A protein surface that mixes charged and nonpolar groups poses a chemical problem: covering the nonpolar parts is favorable, but polar groups stripped of water along the way need new partners. The site considered here, on the gamma subunit of sarcosine oxidase from an unclassified Mesorhizobium, is such a surface, and the binder is a 72-residue minibinder.

Target sequence: MVEPVLSKDFNLWASDCPIIQIEGWDGTLARFETSVSQALDARLPASVGETVRHAGALIVRIAPCRLWLIVETGAEPPAIAIDPELGCSVLLGEGRVRFRMEGARLQDTLSACMPVDWSSAASAPGRAVQTSIHHVPALYLRTGESSCDLIVPRSFAISLADWIAAAR

Starting binder sequence: GKKVRVYRNGELIKELDGVMSRAEVEKLAQEVYEEIYEETDEDVFDIIDIEYEDKNGNKKTKQFLVIRLADN

All structures and binding outcomes here are computed, and none is measured. Each trial makes one edit to the working design, the best binder so far. At first this is the starting sequence, which has no reliable placement on the target.

## Trial 1: Glutamine at 62

The first edit is K to Q at position 62, on the binder's fourth strand, where the lysine has no assignable partner. Predicted binding is about the same, and the edit is dropped. Exchanging a positive charge for a neutral amide leaves the binder's placement uncertain.

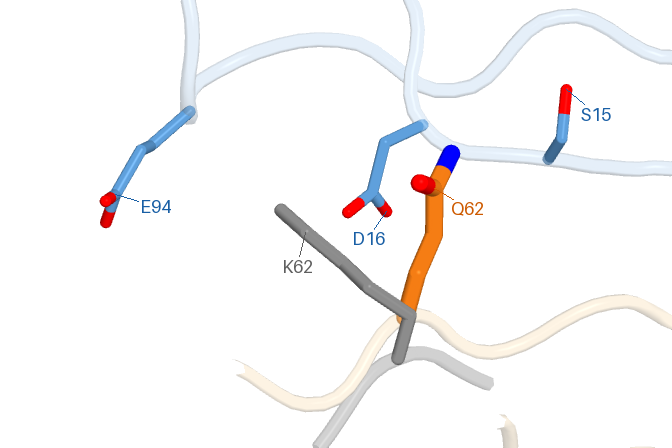
K to Q at position 62, with the old side chain in gray, the new one in orange, and target S15, D16 and E94 in blue. Each close-up shows one of several predicted models, with close polar atoms joined by dashes; some don't hold up in repeat predictions, and the text doesn't count them.

## Trial 2: Arginine at 31

E to R at position 31 reverses a charge on the binder's first helix, at a residue with no established contacts. The calculation shows no real preference, so E31 stays. The complex remains too poorly defined to interpret.

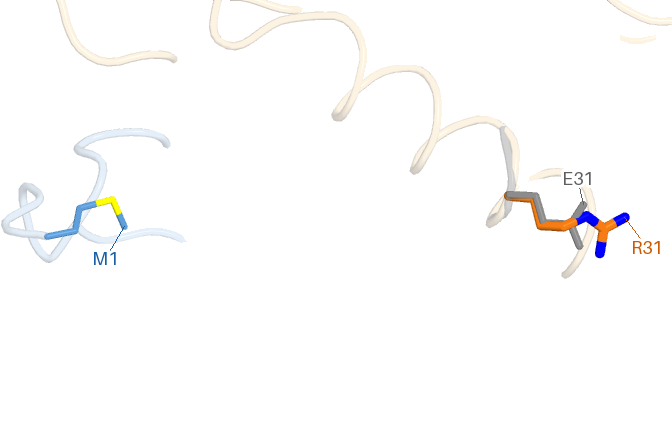
E to R at position 31, shown with target M1.

## Trial 3: Tryptophan at 67

I to W at position 67 puts a large aromatic side chain on the fourth strand, replacing an isoleucine whose partners are unknown. The variant is predicted to bind worse and is discarded. Bulk may be the difficulty, but there is no dependable geometry to confirm it.

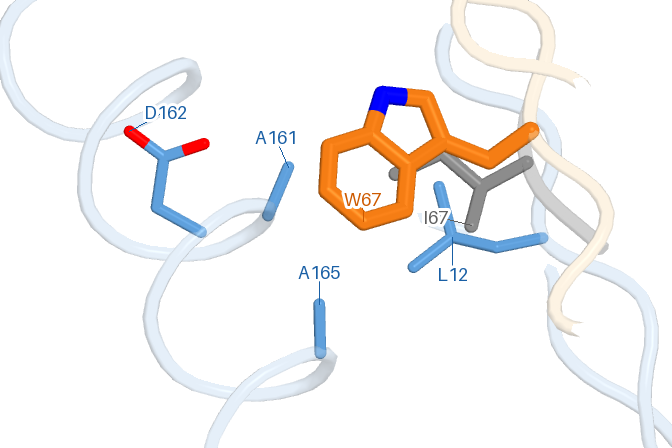
I to W at position 67, with target L12, A161, D162 and A165.

## Trial 4: Asparagine at 27

K to N at position 27 shortens and neutralizes a side chain of the first helix that has no known partner. Predicted binding is essentially unchanged, and K27 is retained. The binder still has no settled position on the target.

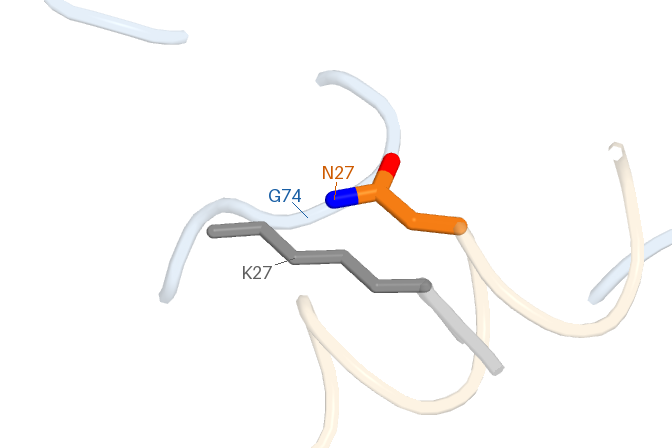
K to N at position 27, shown with target G74.

## Trial 5: Arginine at 67

I to R at position 67 trades the nonpolar isoleucine, its contacts still undefined, for a long cationic side chain. The variant is predicted to bind about as well and is not adopted. With neither design reliably placed, the tie says little about whether this position tolerates charge.

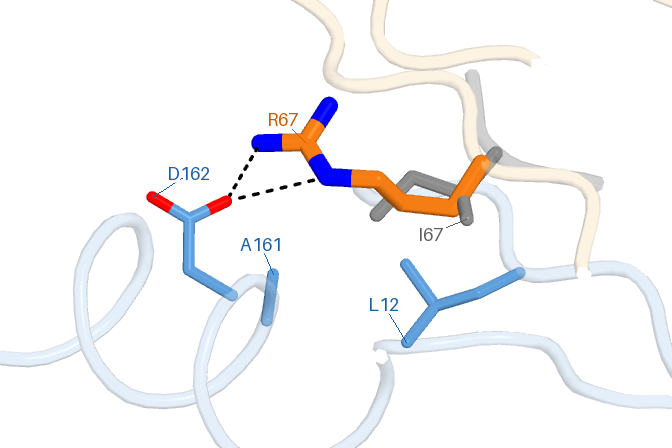
I to R at position 67, with target L12, A161 and D162.

## Trial 6: Arginine at 62

K to R at position 62 keeps the positive charge but spreads it over a flat guanidinium group. The lysine has no identifiable contacts. Predicted binding is stronger, and R62 enters the working design.

The binder now takes a defined position, with R62 forming a salt bridge to target D16. Since lysine and glutamine perform alike here, charge alone seems insufficient. Arginine's longer reach and its ability to donate paired hydrogen bonds to a carboxylate probably make the difference.

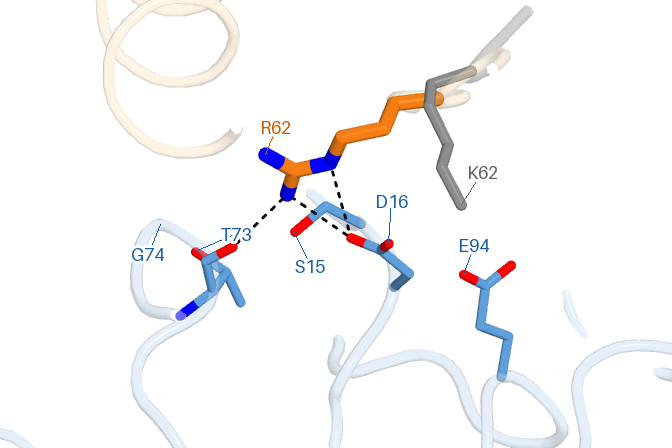
K to R at position 62, with target S15, D16, T73, G74 and E94.

## Trial 7: Methionine at 67

The edit is I to M at position 67. In the working design, the isoleucine rests against target L12 and A161, and its backbone hydrogen-bonds to that of L12. The variant is predicted to bind far more tightly, and M67 is carried forward.

Methionine keeps the backbone bond and lies against target F10, L12 and I164. Elsewhere, binder R68 gains contact with target D9, while binder Y37 leaves target N11. A flexible, unbranched chain plausibly settles into this nonpolar patch more easily than branched isoleucine or bulky tryptophan, and without the charge that arginine brings.

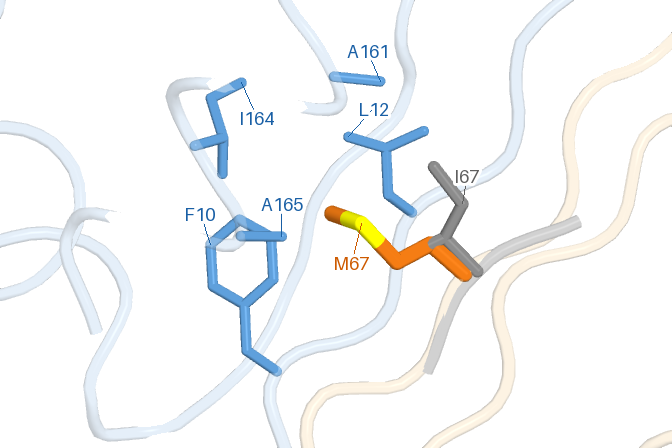
I to M at position 67, with target F10, L12, A161, I164 and A165.

## Trial 8: Leucine at 67

M to L at position 67 puts a branched side chain of similar size in place of the one touching target F10, L12 and I164. Predicted binding is much weaker, so M67 stays.

Leucine retains the backbone bond and the contacts with target F10 and L12, but meets A161 instead of I164. Binder Y37 regains target N11, while binder R22 and R62 lose their hydrogen bonds to the backbone of target T73. Both branched isomers fall well short of methionine, suggesting that shape matters beyond hydrophobicity and that a poor fit here can disturb distant contacts.

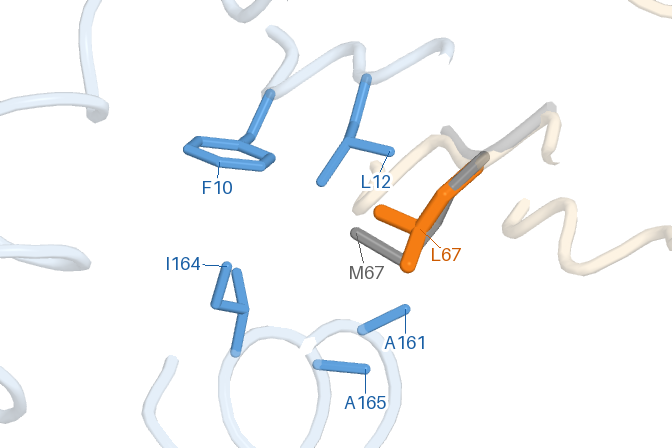
M to L at position 67, with target F10, L12, A161, I164 and A165.

## Trial 9: Phenylalanine at 65

L to F at position 65 adds an aromatic ring to the fourth strand. The leucine touches target A161 and pairs its backbone with that of target A14. The edit is strongly disfavored by the calculation and is set aside.

The backbone pairing survives, and the ring meets target A14, V97, A157 and I158. However, binder F45 parts from target D162, and binder R22 and R62 lose their bonds to target T73. Accommodating the ring probably shifts the binder at the expense of the wider interface.

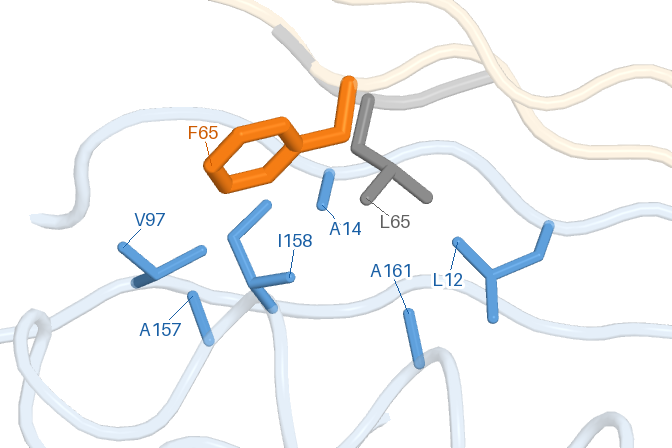
L to F at position 65, with target L12, A14, V97, A157, I158 and A161.

## Trial 10: Tryptophan at 65

L to W at position 65 replaces the same leucine, which lies against target A161, with a residue bearing an indole. The result is a far poorer predicted binder, and L65 remains.

Tryptophan keeps the backbone bond and contacts target A14, A157 and I158, while binder M67 gains target A161. Contact is lost between binder F45 and target D162, binder V66 and target W13, and binder R68 and target D9. Both aromatic variants point to a space too confined for a ring.

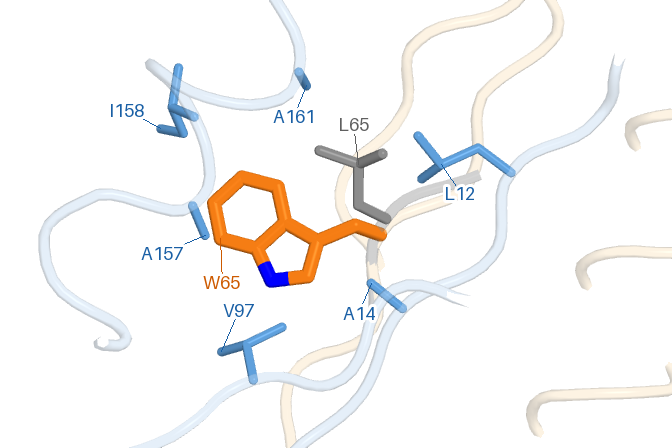
L to W at position 65, with target L12, A14, V97, A157, I158 and A161.

## Trial 11: Tyrosine at 45

F to Y at position 45 adds a hydroxyl to a ring on the binder's third strand that leans on target A161 and D162. The variant is predicted to bind better and becomes the working design.

Y45 hydrogen-bonds to target D162 and covers A161 and A165, and binder M67 also gains contact with these alanines. Tyrosine appears to suit this mixed face of the target helix because it preserves a nonpolar ring while giving the carboxylate a partner.

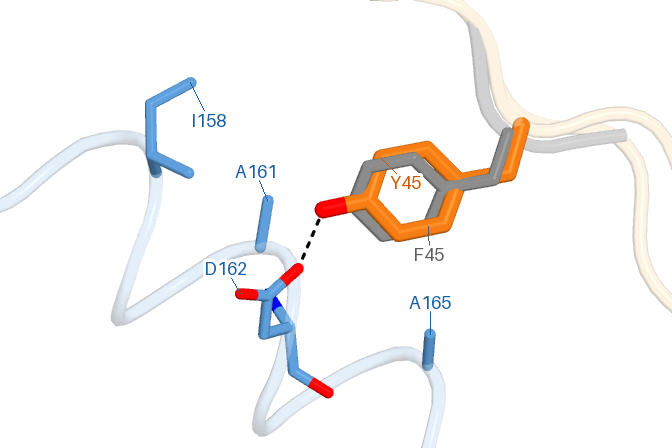
F to Y at position 45, with target I158, A161, D162 and A165.

## Trial 12: Arginine at 63

Q to R at position 63 adds a charge to the fourth strand, where glutamine only grazes target A14, S15, D16 and I158. Predicted binding is weaker, and Q63 is kept.

The arginine brushes target A14, S15 and D16 without forming a salt bridge. Binder R22 exchanges its hydrogen bonds to the backbone of target T73 and A75 for one to G74, against which it no longer packs. Binder A23 and Y37 pick up target A75 and N11, respectively. The rearrangement around R22 may be the cost, though these mixed changes do not settle the cause.

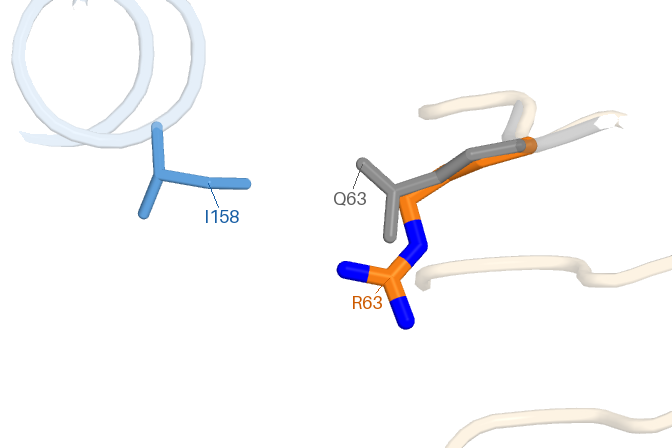
Q to R at position 63, shown with target I158.

## Trial 13: Isoleucine at 65

L to I at position 65 moves the branch point of the side chain that touches target A161. Predicted binding is about level, and the working design keeps leucine.

Isoleucine holds the backbone bond to target A14 and contacts L12, A14, I158 and A161. The broader contact brings no evident gain. Taken with the aromatic variants, this suggests that the position accepts medium-sized aliphatic residues with either branching pattern.

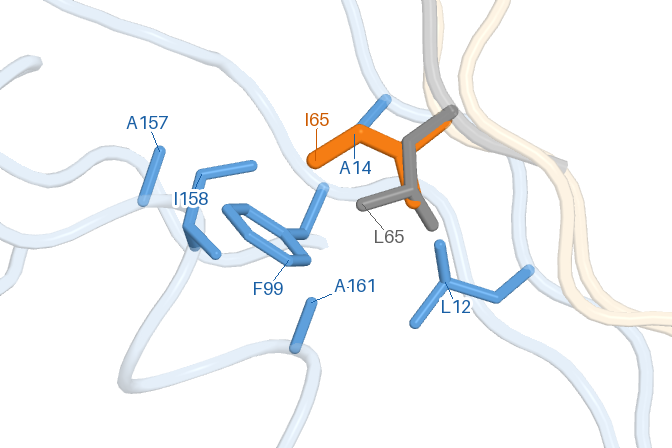
L to I at position 65, with target L12, A14, F99, A157, I158 and A161.

## Trial 14: Valine at 22

R to V at position 22 places a short nonpolar residue on the first helix. The arginine forms a salt bridge with target D16, hydrogen-bonds to the backbone of D16, T73 and A75, and lies along P18, G74 and E76. The variant is predicted to bind far more weakly and is rejected.

Valine keeps only the contacts with target G74 and E76. Hydrogen bonds from binder E26 and R62 to target T73 disappear, as does that between binder Y37 and target W13, although binder D71 gains contact with target D9. R22 therefore seems to anchor the helix to the target's loops, supporting other contacts as well as its own.

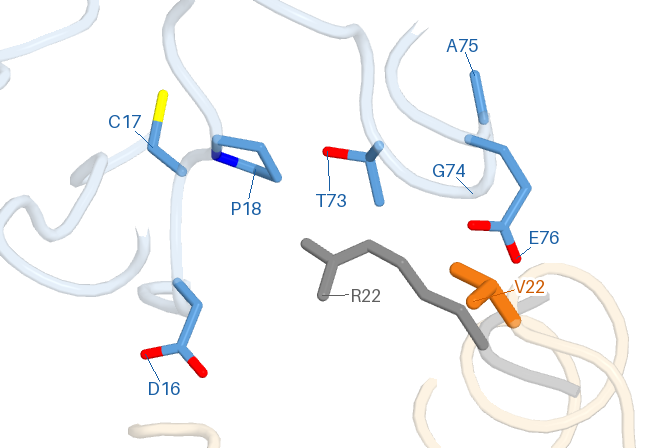
R to V at position 22, with target D16 to P18 and T73 to E76.

## Trial 15: Glutamate at 22

R to E at position 22 reverses the charge of the residue that links target D16 with the backbone of T73 and A75. Predicted binding is far weaker, and R22 stays.

The binder can no longer be placed reliably, so no new contacts can be assigned. A carboxylate would probably be repelled by target D16 and E76, and it cannot donate hydrogen bonds to backbone carbonyls.

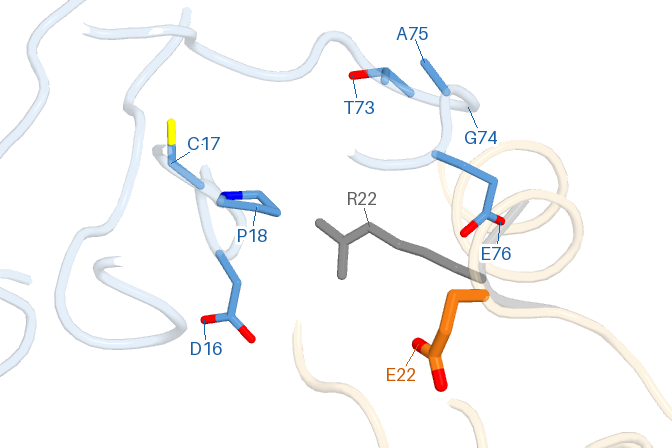
R to E at position 22, with target D16 to P18 and T73 to E76.

## Trial 16: Asparagine at 22

R to N at position 22 offers a short, neutral amide where arginine reaches target D16 and the loop from T73 to E76. This variant is a poorer predicted binder and is not kept.

Asparagine hydrogen-bonds to target E76 but makes none of arginine's other contacts, and binder R62 loses its bond to target T73. The new polar contact may explain why the penalty is smaller than with valine or glutamate.

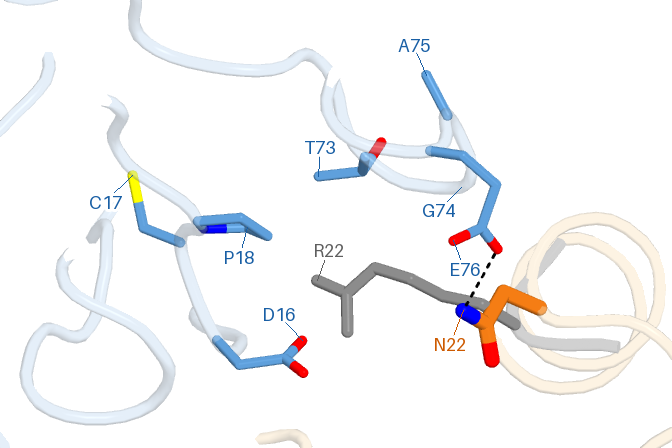
R to N at position 22, with target D16 to P18 and T73 to E76.

## Trial 17: Glutamine at 70

A to Q at position 70 lengthens a loop residue near the binder's C terminus, whose backbone hydrogen-bonds to target R168. Predicted binding hardly changes, and A70 remains.

Glutamine only skims target D9 and R168, and the hydrogen bond is no longer seen. That peripheral bond may contribute little.

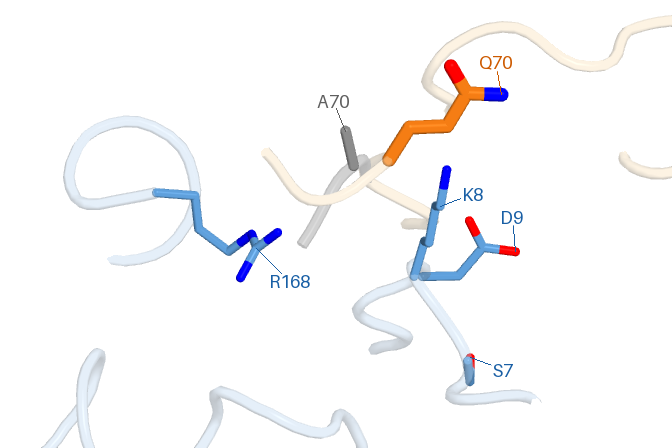
A to Q at position 70, with target S7, K8, D9 and R168.

## The resulting design

The best design carries K to R at position 62, I to M at position 67 and F to Y at position 45. It is predicted to bind far better than the starting sequence, with a confidently modelled interface.

Final binder sequence: GKKVRVYRNGELIKELDGVMSRAEVEKLAQEVYEEIYEETDEDVYDIIDIEYEDKNGNKKTRQFLVMRLADN

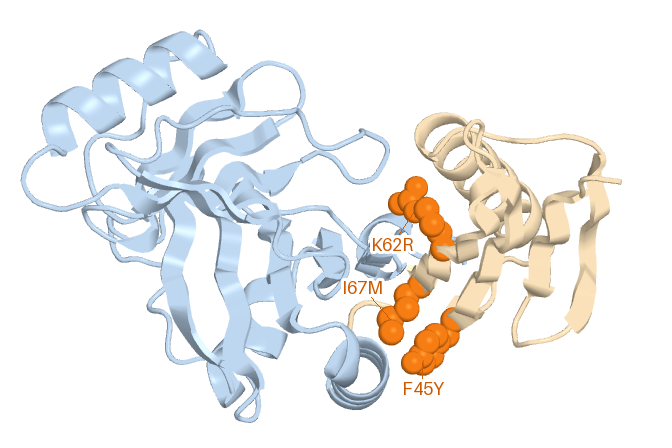
The whole final complex, with the target in pale blue, the binder in pale orange, and side chains that differ from the start as orange spheres.

The predictions favor a binder strand that pairs with the target's backbone, here through binder L65, M67 and L69 opposite target A14, L12 and F10. Position 65 suits leucine or isoleucine, and position 67 suits flexible methionine, which finally rests on target L12, A161 and A165. Beside them, position 45 benefits from a ring with a hydroxyl for target D162. At the polar end of the site, the calculation favors arginine at binder positions 22 and 62, each engaging both target D16 and the loop backbone at T73.

The predictions argue against aromatic rings at 65, branched or bulky residues at 67, short or acidic residues at 22, and an added arginine at 63. They favor side chains that fit locally while leaving both the strand pairing and the arginine anchors in place.